The surface this binder covers is mostly one helical stretch of its target, a Roadblock/LAMTOR2 domain-containing protein from Nitrososphaera. Aliphatic side chains run along it, bordered by polar and charged ones. The 77-residue minibinder started with its first two helices laid against this strip.

Target sequence: MFSALQHSWCGGHKNMSSEFCKLVLDLDPGIRFAGIVETNGTIVAAEYRKDIVPLLDRSTLEISILQSVIRFATREILESELGKALYSITTYEKVKRATIPIHGDEQRLLLVSFDTTARPGPIIRKKIMPLIEERLS

Starting binder: MENKEILIKFLKAQAKEYKELVKDNPITSDKAKKAVKKLVKIVQEAIKKNAKYMSVSDKKDLKSTLDYILKKISKNQ

Folding the sequences together gives this model.
């Protein structure tokens, strides 16, 4: 019975992933955006904090996502020597951005952006990574 | 349009960097080889998705570079 409901939710599949992105936004007021993307560049879900006017239009966002996917995959080459890549942070003058692998899902990444006043490292380690482990593992 | 040109330049730069990496540094562990193969697949898919924005020369050069990378790591050096 609920397999049919889950199939009907496949057409609205973003609702489950969108719900996770909303949970990420609720973890800290400094989080501006959370998105789940596939390594092929597909946006599975994307949620902005309600006061945010996005800094990038959709087409630019999609290109930036693919660049982030490729850059993170490049870092994975060194995992045999350095251990798992846990996250990466890029700090811009107007925004801080992070790429976070979803453990156990090699085809998906969590992308998060932060206000420049936020401290992404502690937020990622203490709030985001535990939420991923709780809900997506 | 300008965004697609930026993406194409990025893909070309990344492929060149990976070629130099595998040319000068043997990738010997199975885990590292798998990661390189995953990266090559991601770039190949990006090329296919954006093929209409790429010159014939760019597509040929990128495919040749990616084939070199795959051949280099498959020799199990």
């Amino acid at each position: 019975m609920f397999s049919a409901l889950q199939h009907s939710w496949c057409g609205g599949h973003k609702n489950m992933s969108s719900e996770f992105c909303k949970l990420v936004l609720d973890l800290d007021p400094g989080i501006r955006f959370a998105g789940i993307v596939e390594t092929n560049g597909t946006i599975v879900a994307a949620e902005y904090r309600k006061d945010i006017v996005p800094l990038l239009d959709r087409s630019t966002l999609e290109i930036s996502i693919l660049q982030s996917v490729i850059r993170f995959a490049t870092r994975e080459i060194l995992e045999s020597e350095l251990g798992k890549a846990l996250y990466s942070i890029t700090t811009y003058e107007k925004v801080k951005r992070a790429t976070i692998p979803i453990h156990g899902d090699e085809q998906r990444l969590l992308l998060v952006s932060f206000d420049t006043t936020a401290r992404p490292g502690p937020i990622i380690r203490k709030k985001i990574m535990p939420l991923i482990e709780e809900r997506l593992s | 349009m300008e965004n697609k040109e930026i993406l194409i330049k990025f893909l070309k730069a990344q492929a060149k960097e990976y070629k130099e990496l595998v040319k000068d540094n043997p990738i010997t562990s199975d885990k590292a080889k798998k990661a390189v193969k995953k990266l090559v697949k991601i770039v190949q898919e990006a090329i296919k998705k954006n093929a209409k924005y790429m010159s014939v020369s760019d597509k040929k050069d990128l495919k040749s570079t990616l084939d070199y990378i795959l051949k280099k790591i498959s020799k199990n050096q």

Every structure and every effect on binding here was computed rather than measured. Each variant was compared with the reference, meaning the best design up to that point.

## K4E

Binder K4, in helix 1, only grazed target I63. Variant K4E was predicted to preserve affinity, and was not carried forward. The glutamate grazed I63 in the same way, suggesting that charge mattered little here.

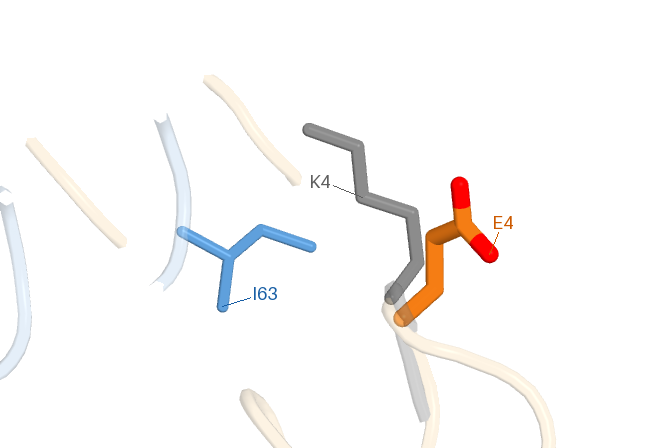
K4E beside target I63, with the old side chain gray, the new one orange and target residues blue. In every panel, a dashed line is a polar contact in that particular model; the discussion ignores those that don't recur across predictions.

## F10Y, A35V and L39K

In helix 1, F10 lay against target Q67, I70 and R71. In helix 2, A35 sat on target E76 and I77, while L39 brushed target I70, A73, T74 and I77. With all three mutated, the target was predicted to find the binder a far looser partner. No reliable pose emerged. A lysine facing largely nonpolar surface could be costly, but its effect cannot be separated from the others.

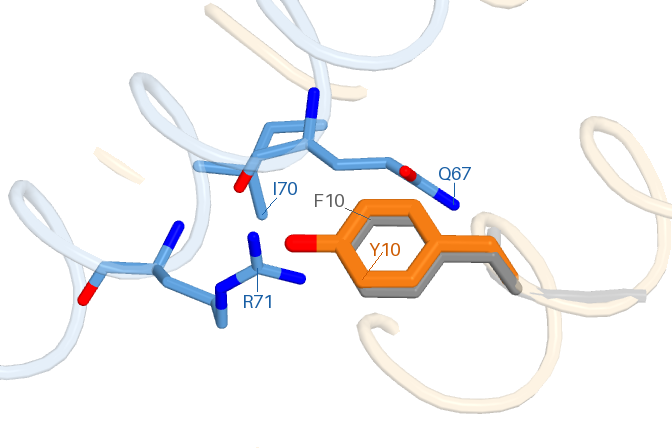
F10Y laid onto the earlier pose, with target Q67, I70 and R71.

## L7F, K16H and L39V

In helix 1, L7 rested on target I63 and L66, and K16 had no lasting contact. L39 lightly met the target helix between I70 and I77. Predicted affinity decreased following these mutations. The binder could not be placed with confidence, so no contacts explain the loss.

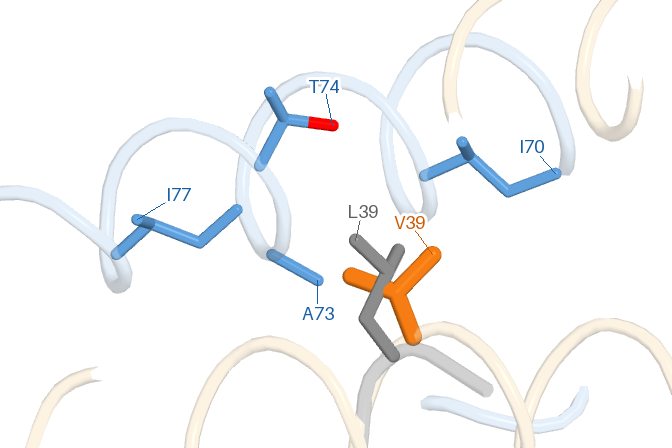
L39V with target I70, A73, T74 and I77.

## A35L and L39A

This pair enlarged A35, which sat on target E76 and I77, and trimmed the loosely engaged L39 one turn away. It greatly weakened modelled binding and left the pose uncertain. Perhaps leucine crowded the target helix in a way that making room at position 39 could not relieve.

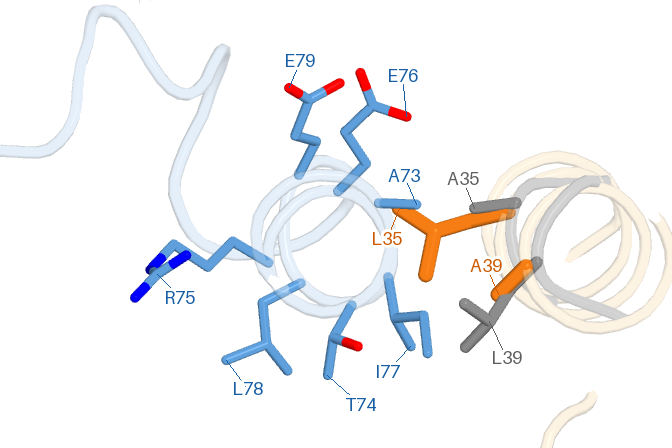
A35L and L39A laid onto the earlier pose, along target A73 through E79.

## V36Y

V36, in helix 2, leaned on target I77. V36Y was predicted to enhance affinity, and this variant became the reference. The tyrosine kept that contact, and binder L39 now settled against I77 too. The larger ring probably helped enclose this hydrophobic side chain.

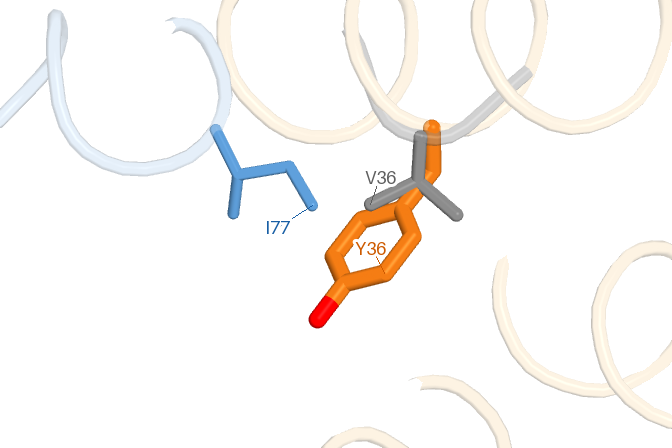
V36Y with target I77.

## A35F

In the new reference, the methyl group of A35 lay against target I77. With phenylalanine there, the binder was expected to be a much looser partner. It had no well-defined pose. This single mutation suggests that the helices approach too closely for a large side chain, consistent with the earlier losses involving valine and leucine.

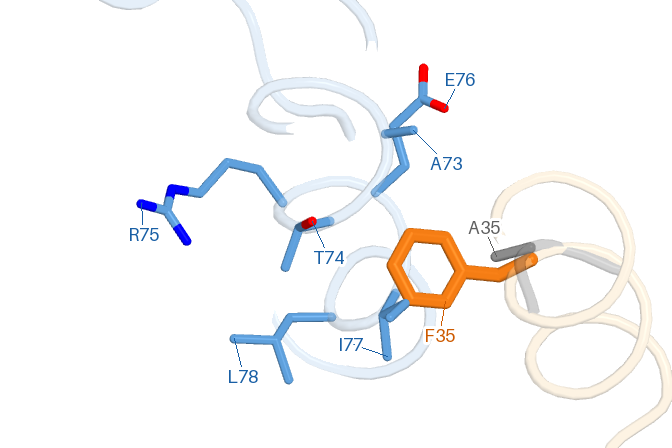
A35F laid onto the earlier pose, along target A73 through L78.

## F10G

F10G removed the ring that spanned target Q67, I70 and R71. Computed affinity fell sharply, and no dependable pose remained. Glycine likely cost both buried nonpolar surface and stability in helix 1.

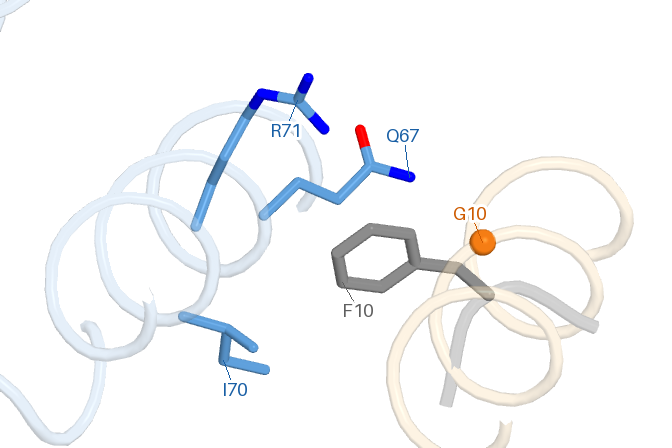
F10G with target Q67, I70 and R71.

## K4F and L7W

Binder K4 and L7 both rested on target I63, with L7 also reaching target L66. Making both aromatic severely weakened predicted binding. The complex was poorly defined. Tryptophan may have been too bulky, although K4F could also have contributed.

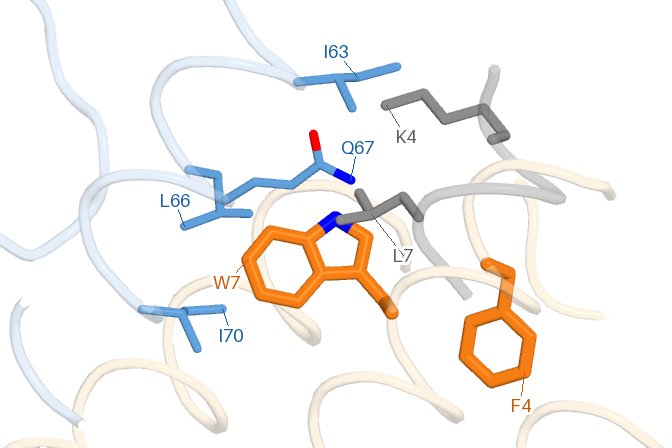
K4F and L7W laid onto the earlier pose, with target I63, L66, Q67 and I70.

## Q14P, A35L and K38S

Q14, in helix 1, skimmed target I70 and T74, and A35 sat on target I77. K38, in helix 2, formed a salt bridge with target E76 and a hydrogen bond to target Q107. The variant was predicted to lower affinity greatly. Without a trustworthy pose, each mutation is suspect: proline disrupts helices, leucine adds bulk at a close approach, and serine cannot form the salt bridge.

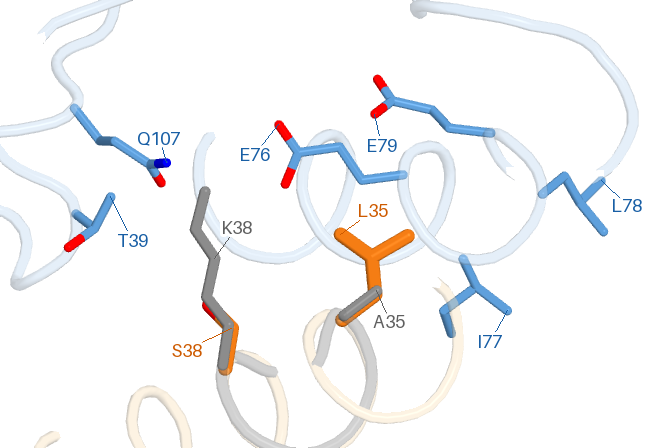
A35L and K38S laid onto the earlier pose, near target T39, E76, I77 and Q107.

## N3A

Near the start of helix 1, N3 hydrogen-bonded to target T60 and lay against target I63. With N3A, the target was predicted to find an essentially unchanged partner, and the reference kept its asparagine. Alanine merely brushed I63, and binder K49 lost a hydrogen bond to the backbone of target N40. These peripheral bonds apparently contributed little, perhaps because water readily replaces them.

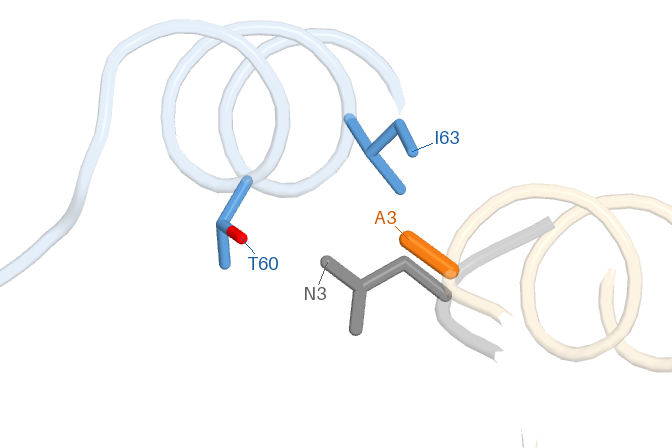
N3A with target T60 and I63.

## S29N and I42F

S29, in the binder's loop, just reached target S80, while I42 in helix 2 nestled among target T39, V69 and I70. Modelled affinity dropped steeply after the two mutations, and the binder's placement became uncertain. Overfilling the niche around binder position 42 is plausible, but I42F was not tested alone.

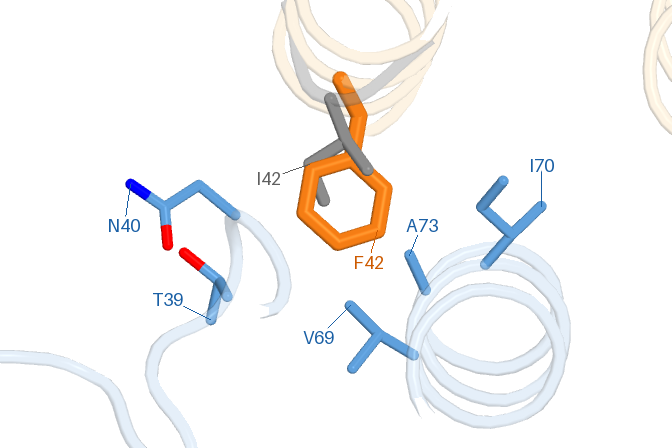
I42F with target T39, N40, V69, I70 and A73.

## Y18V and K31H

Y18, in helix 1, lay against target T74 and hydrogen-bonded to it. K31, early in helix 2, rested on target S80. Together the mutations strengthened predicted binding, and both joined Y36 in the reference.

V18 only skimmed target T74 and I77, whereas H31 contacted target E79 and S80 and hydrogen-bonded to E79. Binder Q14 and L21 gained packing against target I70 and I77 respectively, and binder S29 bonded to S80. In exchange, binder L39 and A46 lost their packing against target I77 and L66, and binder K49 lost its backbone bond to target N40. The interface seems to have shifted toward a better overall fit, with neither mutation separately responsible as far as one can tell.

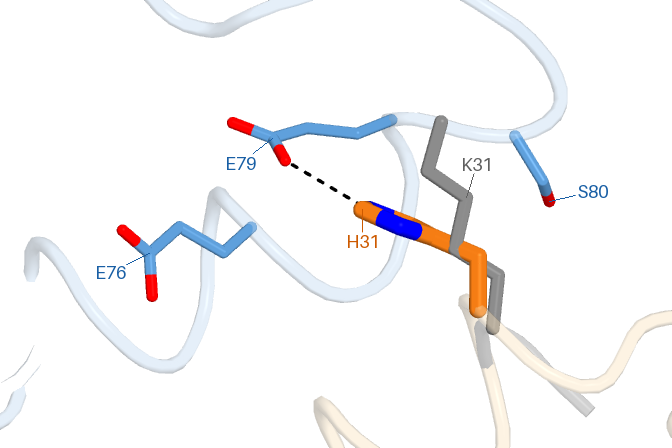
K31H with target E76, E79 and S80.

## L7S and F10H

Between them, L7 and F10 covered target I63, L66, Q67, I70 and R71. The variant carrying L7S and F10H was computed to have much lower affinity. No convincing pose was found. Making both positions more polar probably spoiled the hydrophobic face of helix 1.

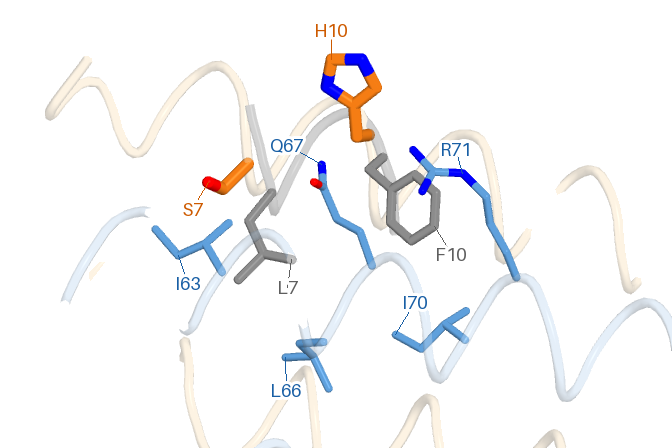
L7S and F10H laid onto the earlier pose, with target I63, L66, Q67, I70 and R71.

## A32S and L39V

In helix 2, A32 made glancing contact with target I77 and S80, and L39 now rested on target A73. With both mutations, the binder was predicted to be a tighter partner, and became the reference. S32 hydrogen-bonded to S80 and the backbone of I77, while V39 stayed on A73. The new hydroxyl offers a plausible explanation, though it was not isolated. L39V had also appeared in a losing combination, which shows how little a group's outcome says about one member.

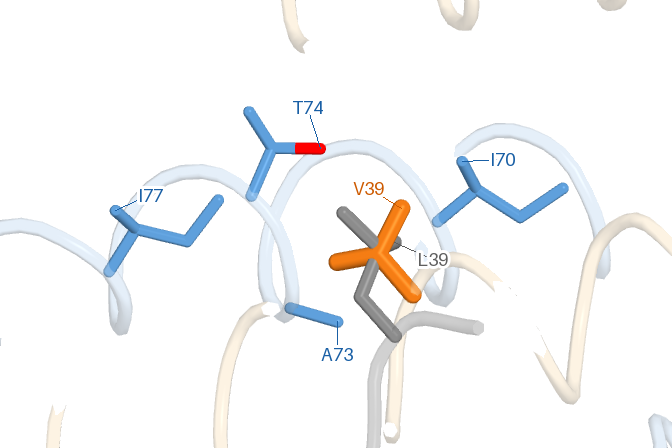
L39V beside target I70, A73, T74 and I77.

## L7F and K38H

L7 still lay on target I63 and L66. K38 touched target T39, paired with target E76 and hydrogen-bonded to the backbone of target E106. Predicted affinity decreased greatly relative to the reference.

F7 added contact with target Q67, but H38 retained only T39. Among other shifts, binder I42 and V43 lost packing against target V69 and I70. Histidine is shorter than lysine and mostly neutral, so the missing polar interactions are the likelier cause.

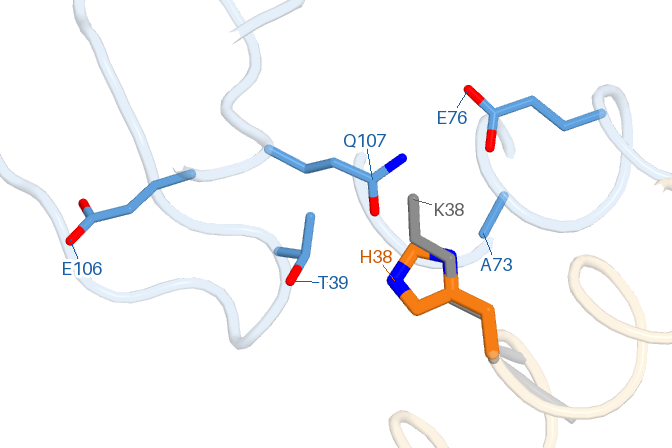
K38H with target T39, A73, E76, E106 and Q107.

## Q14R and Y36A

Q14 now lay against target I70 and hydrogen-bonded to target T74, while Y36 covered target I77. The two mutations weakened computed binding. R14 kept I70 but lost the hydrogen bond and brought its positive charge near target R71. A36 still reached I77, though binder I42 and V43 again slipped off target V69 and I70. Repulsion and reduced burial may both have contributed.

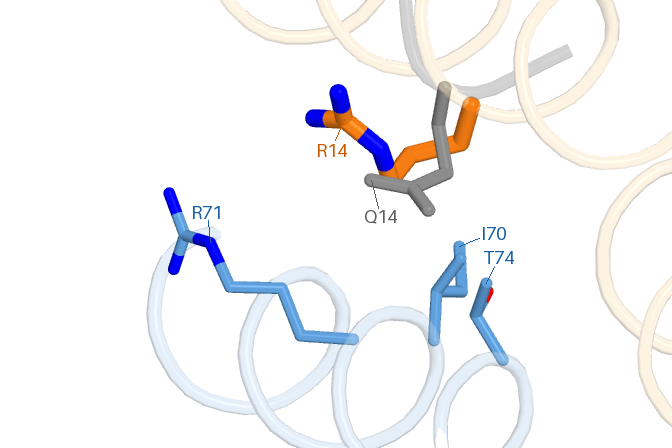
Q14R with target I70, R71 and T74.

## V18A and Y36M

In this reference, V18 rested on target T74 and Y36 on target I77. The double variant was predicted to lower affinity substantially. M36 kept I77, but A18 made no steady contact, binder Q14 lost its bond to T74, and binder V43 left target I70. Alanine may have been too small to support the nearby packing, and flexible methionine may have substituted poorly for a ring.

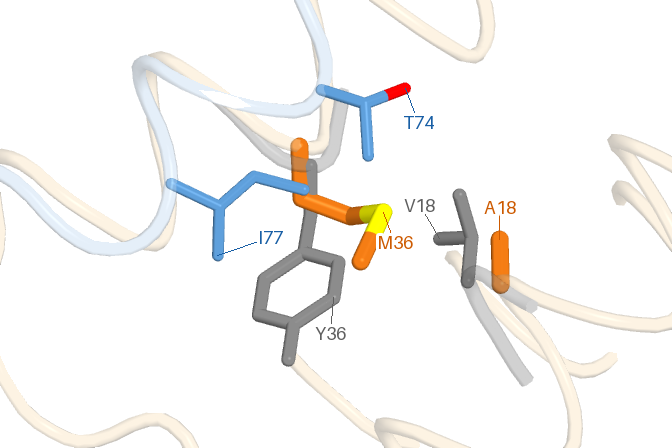
V18A and Y36M with target T74 and I77.

## L7F, V43I and N50Y

L7 contacted target I63 and L66. In helix 2, V43 contacted target I70, while N50 had no stable partner on the target. With these mutations, the target was expected to find a tighter partner, and all three were kept.

F7 extended to target Q67, I43 stayed on I70, and Y50 joined F7 on I63 and L66. Binder K4 gained a hydrogen bond to target S59, while binder A35 lost packing against target E76. Covering one hydrophobic patch from both helices probably helped, although the individual contributions are unresolved.

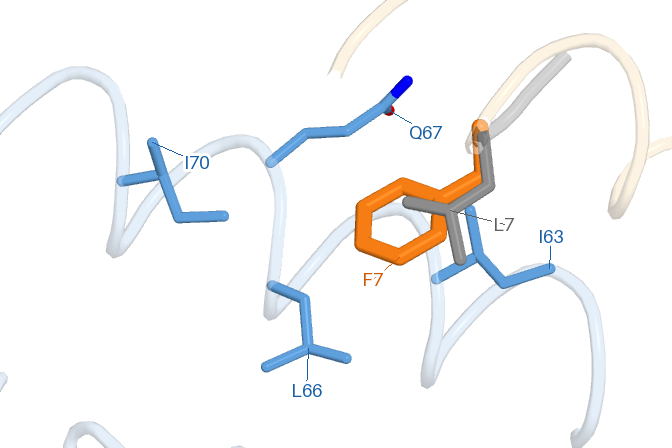
L7F with target I63, L66, Q67 and I70.

## The resulting design

That last variant was the best overall, with predicted binding far better than at the start and a confidently modelled interface. It carried L7F, Y18V, K31H, A32S, V36Y, L39V, V43I and N50Y.

Final binder: MENKEIFIKFLKAQAKEVKELVKDNPITSDHSKKAYKKVVKIIQEAIKKYAKYMSVSDKKDLKSTLDYILKKISKNQ

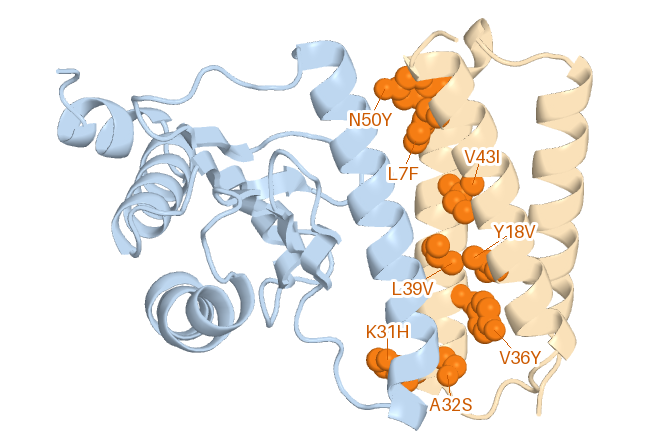
The final complex, with the target pale blue, the binder pale orange and side chains that differ from the start as orange spheres.

## What this target wants

The predictions favored hydrophobic cover along the target helix. In the best design, binder F7 and Y50 covered target I63 and L66, binder F10, I42 and I43 surrounded target I70, and binder V39 sat on target A73. Single mutations gave the clearest evidence: phenylalanine was preferred to glycine at binder position 10, and beside target I77, tyrosine was preferred to valine at 36 and alanine to phenylalanine at 35.

Around that core, the favored designs had complementary polar groups: a long, positive K38 reaching target E76, a neutral Q14 bonding to target T74, and H31 and S32 bonding to target E79 and S80. These preferences rest on combined mutations. Binder positions 3 and 4 each tolerated a substitution.

The predictions argued against enlarging binder A35 or removing the ring of F10. Less directly, they disfavored a polar face at binder positions 7 and 10, tryptophan at 7, phenylalanine at 42, proline or positive charge at 14, and loss of the lysine at 38.